The binder covered a stretch of β-sheet on a bacterial lipid/polyisoprenoid-binding YceI-like domain-containing protein, along with parts of the neighbouring loops. This surface mixed small and hydrophobic side chains with charged ones.

The target's sequence: MKKLASTIVGVAALAGVSQAEVWNVDPAHTSIGFTVRHLVVTKVRGQFTDFAGEINWDGKDLTKGSVNFTVQAKSINTDIPKRDDHLRSADFLAVDSFPTLTFKSTKIVPGSGDNFKMTGDLTIRGVTKEVTFDCTNNGTVSAFGGTRAGFSATATINRQDFGVSWSKALDNGGLVAGNDVNLDIEVEAVKAQ

The starting design, a 63-residue minibinder: FDQLARFLRFRLRRYRWRGGGKSKSIRKLEEALRMAERIKNSGDPDEEAREEVEKLLEAVMAL

Modelled complex:
């Protein structure tokens, strides 16, 4: 009875219900970007260049799916080698102690049109905080046996909440590096075969 | 075709940012987007239009 019932449920789930499938993030067409204010008046732009991610969804409704990212902290790049060394140091990301940043979605809810909100656990420098991204589904293409989807995501975090606490004040009371980090993420993901 | 046009606009935005000026990749993406928009607006593409879009998609997906 239990064995037969489990088998029937398993078959019905595979045959009669749209199943979540693994979609792998394509690093060649994905950017994990950020900006931070510098000397109050300018912004420093940077990105992480080494990462992997999975989107588990049915290809239609991401609110039933999940998203997981792992980012190599040492891949931080602002195009200034001395600054990048400092960002990797114990003052900032402490990459020798905390080699990865991670994100794991916990809730995805629809918004207006192609927009949605994705909430999840963001871990930076060993500290985990709940963050909500404002996201857009940028469409899906199927061709030549493959299927690809595009997504955009933005959020603002305070780096002090993650223990990324280096701070140096200017004479005017402003900061050399601002505390708000604007995340700007653009993803292409490919359905696994 | 609406999904295709949205995706091509998304990818084209990223390529224009990277390249600054026009390149072969940008031109291929622009051509594919024009075809997708035309087909979307016509409603029901014929077989020849679909085949042409598939050729352009092959080139775009290789980028």
């Amino acid at each position: 009875m239990k064995k037969l019932a489990s088998t029937i449920v398993g078959v019905a789930a595979l045959a009669g219900v749209s199943q979540a499938e693994v979609w792998n993030v394509d690093p060649a067409h994905t950017s994990i970007g950020f900006t931070v204010r510098h000397l109050v008046v300018t912004k420093v732009r940077g990105q992480f260049t080494d990462f992997a991610g999975e989107i588990n969804w049915d290809g239609k409704d991401l609110t039933k799916g999940s998203v997981n990212f792992t980012v190599q902290a040492k891949s931080i790049n602002t195009d200034i080698p001395k600054r990048d060394d400092h960002l990797r140091s114990a003052d900032f990301l402490a990459v020798d102690s905390f080699p990865t940043l991670t994100f794991k979605s916990t809730k995805i809810v629809p918004g207006s049109g192609d927009n949605f909100k994705m909430t999840g656990d963001l871990t930076i420098r060993g500290v985990t905080k709940e963050v909500t991204f404002d996201c857009t589904n940028n469409g899906t293409v199927s061709a030549f046996g493959g299927t690809r989807a595009g997504f955009s995501a933005t959020a603002t975090i305070n780096r002090q909440d993650f223990g990324v606490s280096w701070s140096k004040a200017l004479d005017n009371g402003g900061l050399v590096a601002g505390n708000d980090v604007n995340l700007d993420i653009e993803v292409e993901a490919v359905k696994a075969q | 075709f609406d999904q295709l046009a949205r995706f091509l606009r998304f990818r084209l935005r990223r390529y224009r940012w990277r390249g600054g000026g026009k390149s072969k990749s940008i031109r291929k993406l622009e051509e594919a987007l024009r075809m997708a928009e035309r087909i979307k607006n016509s409603g029901d593409p014929d077989e020849e239009a679909r085949e042409e879009v598939e050729k352009l998609l092959e080139a775009v997906m290789a980028l």

The binder's first helix lay along the sheet, reaching the target's D114, H29, E186 and E188, while its third helix met the target's V141, A143 and F144. All structures and outcomes here came from computation, and none from experiment. Each trial applied swaps to the best binder so far, called the reference.

Trial 1 was F10W, in the first helix, where phenylalanine had packed against the target's N138, G150, F151 and E186 to E188. Predicted binding strength came out higher than for the starting design, and the variant became the reference. Tryptophan kept much of the packing and added hydrogen bonds to the target's S152 and E186. Its ring NH probably suited a flat patch with a polar rim.

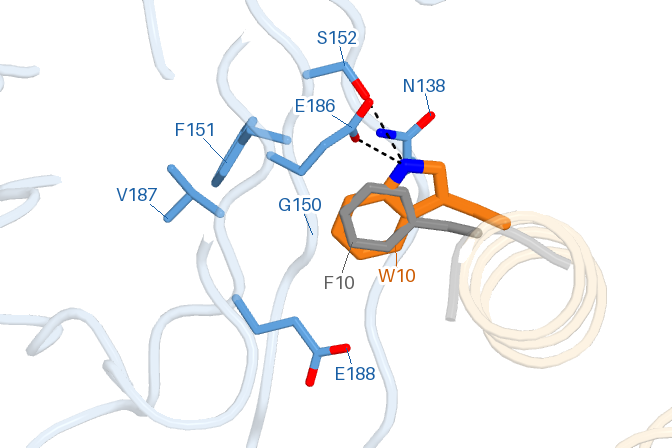
F10W near target N138, G150, S152 and E186, with the old side chain gray, the new one orange and target residues blue. Throughout, dashed lines are the polar contacts of just the one model drawn; a bond that most other predictions lack is treated as absent in the text.

Trial 2 was R14K. One turn further along, this arginine had hydrogen-bonded to the backbone of target H29, packed on E186 and E188, and formed a salt bridge with E188. According to the prediction, the variant bound worse than the reference. Lysine kept the salt bridge but lost the H29 bond, perhaps because its single amino group could not span both partners.

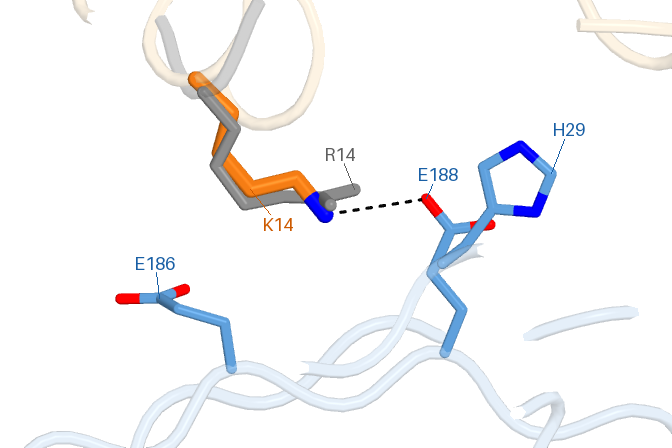
R14K beside target H29, E186 and E188.

Trial 3 combined R6Y and L63H. R6 had paired with the charge of target D114, bonded to the N137 backbone and packed on N138, while the binder's terminal L63 had only grazed target H29. These swaps were expected to leave a far weaker binder. No reliable binding pose emerged. Losing the salt bridge was a plausible cause, though neither swap was tested alone.

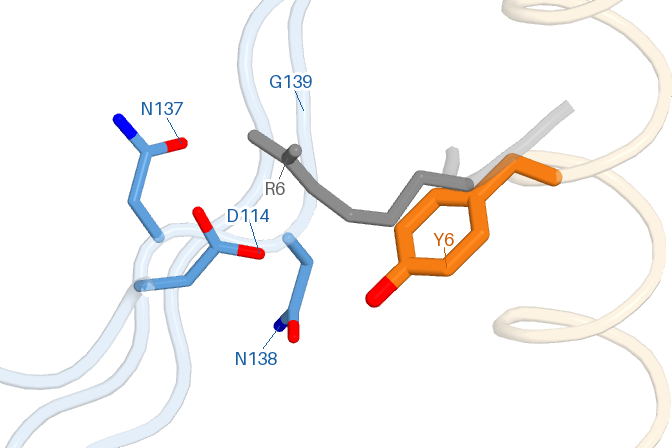
R6Y beside target D114, N137, N138 and G139.

Trial 4 paired R11K with R14I. Both arginines had bonded to the target's H29 and E188, and R11 had also sat near the like charge of target R148. The binder's modelled hold was about unchanged, so the reference stayed. K11 kept its salt bridge to E188, while I14 merely packed on E186. Less repulsion from R148 may have offset the losses at position 14.

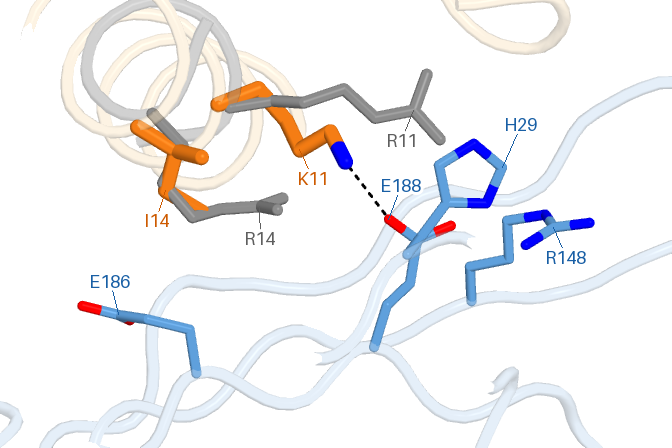
R11K and R14I among target H29, R148, E186 and E188.

Trial 5 was W17K, at a first-helix position with no steady target contact. It rendered the binder more potent in the prediction and was carried forward. The lysine made no steady contact either, and although binder R6 gained packing on target G139, the contacts did not clearly explain the gain.

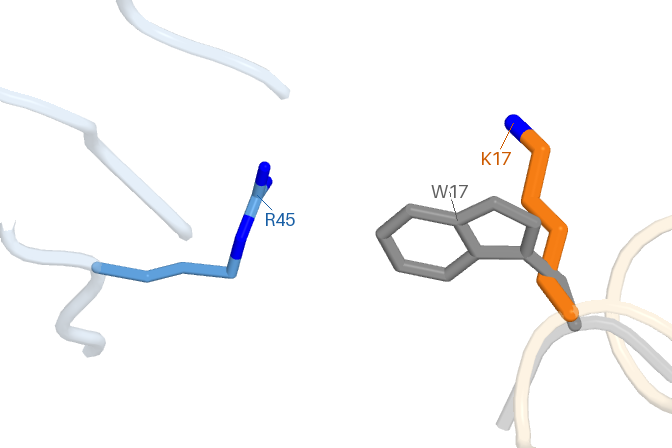
W17K with target R45.

Trial 6 combined W10F and M61L. W10 had packed on the sheet and bonded to target S152 and E186, and M61, in the third helix, had touched target V141. The computed affinity roughly equalled that of the reference, which was retained. F10 gave up the hydrogen bonds, L61 packed on target F144, and binder K17 reached target E186. Either these new contacts compensated, or tryptophan's advantage depended on its surroundings.

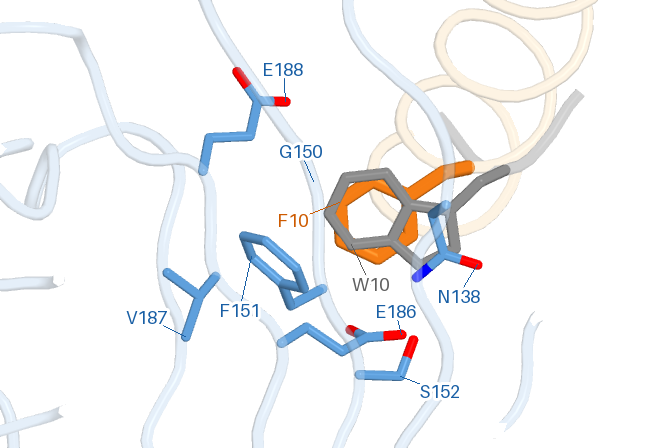
W10F over target N138, G150, S152 and E186.

Trial 7 joined R14Q to L63F. R14 had linked the target's H29 and E188, and L63 had made a backbone hydrogen bond to H29 in this reference. Predicted binding strength fell below the reference's. F63 kept that bond, but Q14 only packed on target E186. A shorter, neutral residue at position 14 was the likelier culprit, though the pair could not be separated.

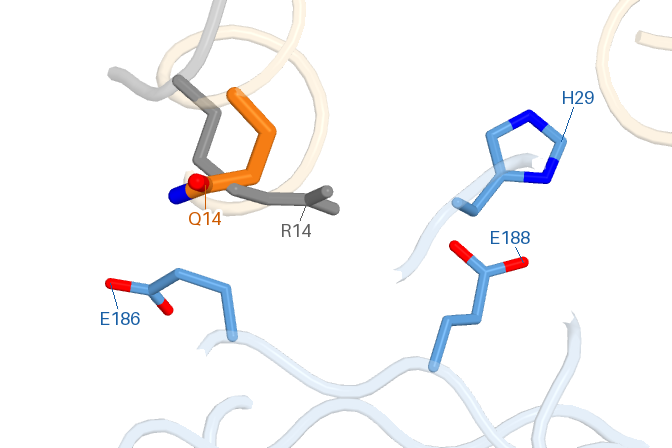
R14Q beside target H29, E186 and E188.

Trial 8 made F7T and R14N. F7 had lain across the target's G139, V141, R148, A149, G150 and E188, and R14 had held H29 and E188. According to the prediction, this variant bound far worse. It had no dependable pose. Glycines leave a shallow hollow on a sheet, which a ring can cover and threonine probably could not, but R14N may have contributed.

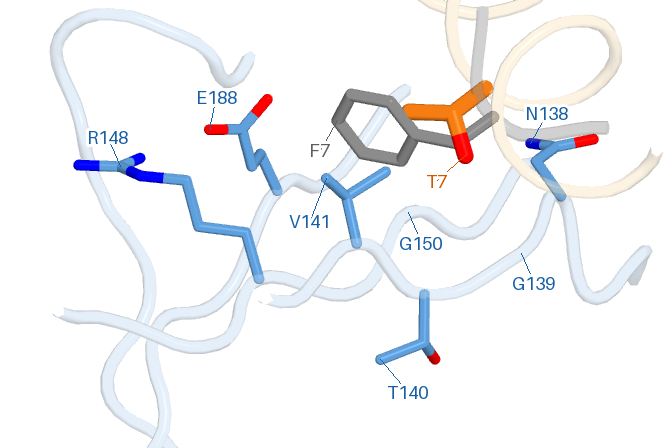
F7T over target G139, V141, R148 and G150.

Trial 9 combined L4E and I39A. L4 had packed on target V141, and I39, in the second helix, had no steady target contact. The swaps were predicted to leave a stronger binder, and both were kept. E4 still packed on V141 and A39 stayed off the interface, so the contacts offered no explanation.

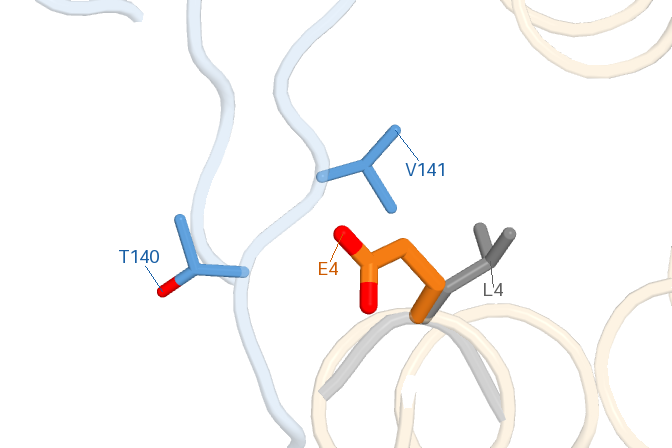
L4E beside target T140 and V141.

Trial 10 paired R11K with L63T. R11 had bonded to target H29 and E188 while lying close to R148, and L63 had brushed H29. The modelled hold was stronger, and this variant became the reference. K11 kept the E188 salt bridge without the close approach to R148, T63 made no steady contact, and binder E54 settled against target S142 and A143. Reduced repulsion would fit trial 4 too, but L63T could share the credit.

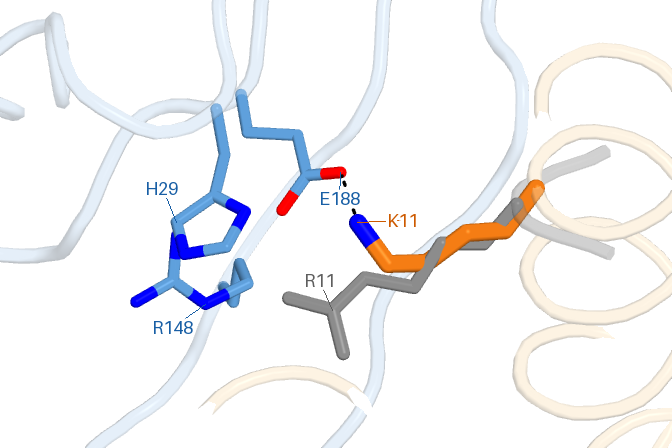
R11K among target H29, R148 and E188.

Trial 11 made Q3V and W10K. Q3 had packed on target T140 and bonded to its backbone, and W10 had covered the patch around target G150. The pair rendered the binder far less potent in the prediction. No credible pose was found. Valine lacks a hydrogen-bonding side chain and lysine lacks a flat face, so either loss could have mattered.

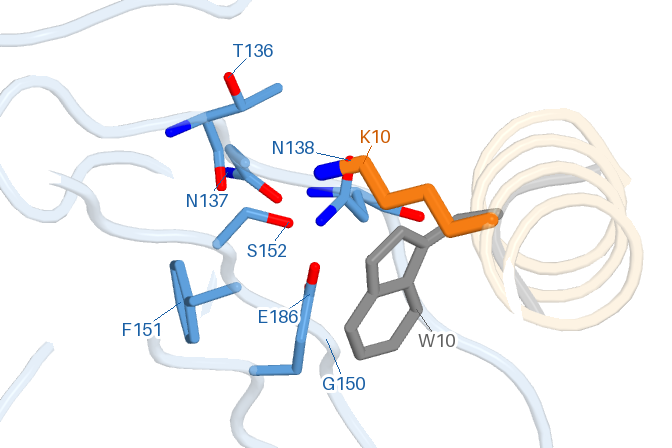
W10K, laid onto the earlier design's pose, near target N138, G150, S152 and E186.

Trial 12 combined F7N and R14V. F7 had filled the hollow by target G139 and G150, and R14 had bridged target H29 and E188. The computed affinity trailed the reference's by a wide margin. As in trial 8, the pose was uncertain. Since other replacements of R14 had preserved a pose, suspicion fell mainly on losing the ring at position 7.

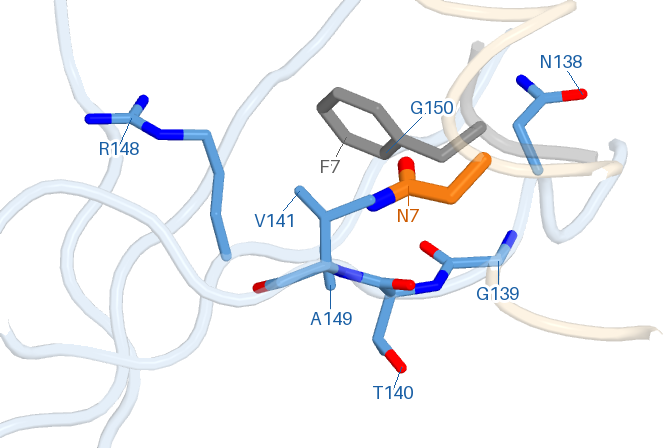
F7N, laid onto the earlier design's pose, over target G139, V141, R148 and G150.

Trial 13 joined K11G to M61L. K11 had formed a salt bridge with target E188, and M61 had by now packed on target H29, F144 and R148. Predicted binding strength was about level with the reference, and neither swap was kept. G11 lost the bridge, while L61 retained the packing and added a backbone hydrogen bond to H29. A loss and a gain may have cancelled.

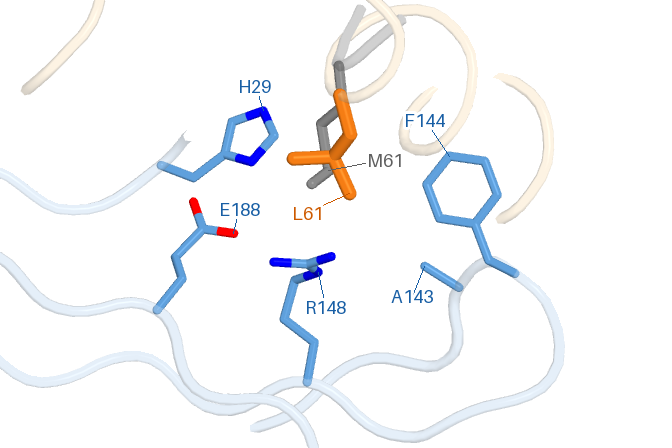
M61L among target H29, F144 and R148.

Trial 14 made R6H and L57K. R6 had engaged target D114 and N137 to G139, and L57, in the third helix, had packed on target V141. According to the prediction, the variant bound far worse. H6 replaced the salt bridge with a hydrogen bond, and K57 left V141 to bond with the target's S142 backbone. These polar contacts apparently made poor substitutes for a charge pair and hydrophobic packing.

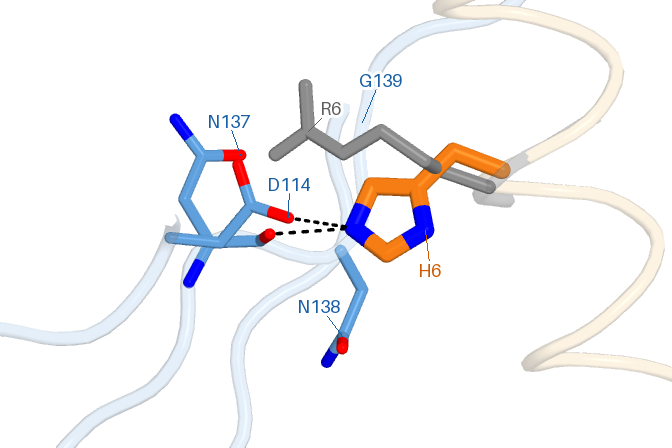
R6H beside target D114, N137, N138 and G139.

Trial 15 combined F1M and M61L. F1 had no steady target contact, and M61 had nestled against target H29, F144 and R148. The swaps were expected to leave a stronger binder, and both entered the reference. M1 stayed off the interface, while L61 again kept the packing and bonded to H29 through the backbone. That made leucine the likelier contributor, though it was never tested alone.

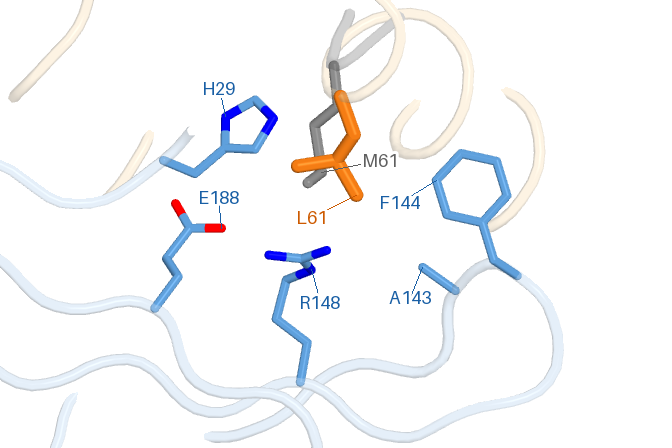
M61L beside target H29, A143, F144 and R148.

Trial 16 paired Q3S with T63L. Q3 had bonded to the backbone of target T140, and T63 had no steady contact. The modelled hold was weaker than the reference's. S3 kept the bond and L63 skimmed target H29, but binder R14 lost its bond to H29 and the third helix's contacts shifted. The terminal leucine may have disturbed the fit nearby.

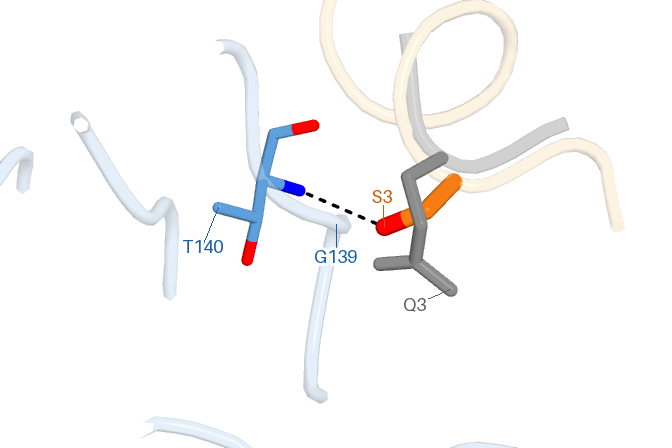
Q3S beside target G139 and T140.

Trial 17 combined Q3S and L57V, at residues that had bonded to target T140 and packed on target V141, respectively. They rendered the binder about as potent as before in the prediction, and the reference stood. S3 added another hydrogen bond to T140, while V57 scarcely reached target V141 and A143. The extra bond may have balanced the thinner packing.

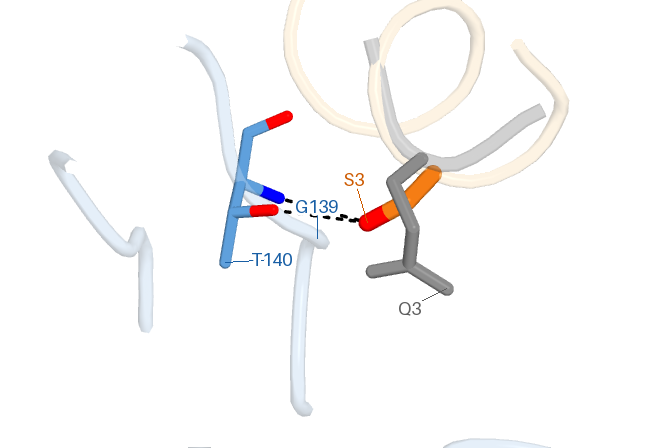
Q3S with target G139 and T140.

Trial 18 joined L57V to T63L. L57 had rested on target V141, and T63 had lacked a steady partner. The computed affinity trailed far behind the reference's. Both new side chains made only glancing contact, and binder E54 and E58 lost contacts along target S142 to F144. T63L was common to this setback and trial 16, and the shorter valine may have further loosened the third helix.

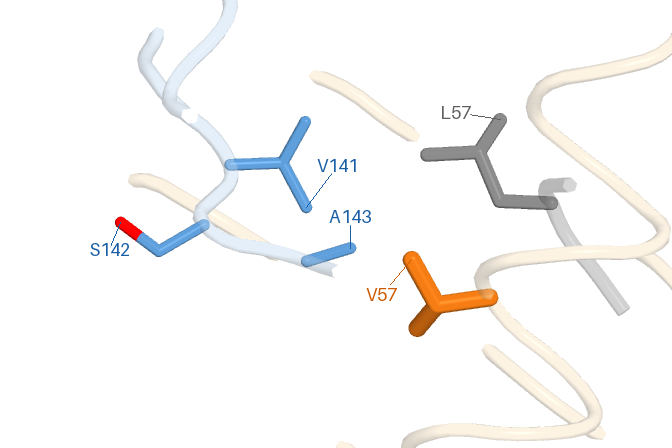
L57V beside target V141, S142 and A143.

The best design overall was that of trial 15, carrying F1M, L4E, F10W, R11K, W17K, I39A, M61L and L63T. It had a confidently modelled interface and was predicted to bind far better than the start.

Its sequence: MDQEARFLRWKLRRYRKRGGGKSKSIRKLEEALRMAERAKNSGDPDEEAREEVEKLLEAVLAT

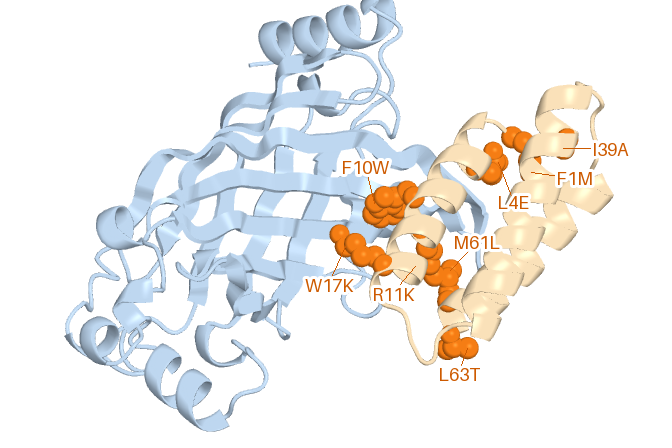
The final complex, with the target pale blue, the binder pale orange and side chains that differ from the start as orange spheres.

For this target, the predictions favored aromatic rings at binder positions 7 and 10, covering the sheet around target G139 and G150, with tryptophan at 10 also bonding to S152 and E186. They favored positive charges around those rings: arginine at 6 for target D114, arginine at 14 for target H29 and E188, and, less firmly, lysine at 11, which reached E188 without crowding R148. A hydrogen-bonding side chain at 3 suited target T140, and leucines at 57 and 61 suited target V141 and the H29, F144 and R148 cluster, respectively. Away from steady contact, lysine was preferred to tryptophan at 17. The changes to avoid, inferred mostly from paired swaps, were replacing either ring with a non-aromatic polar residue, removing the arginines at 6 or 14, putting a charge at 57, and restoring leucine at 63.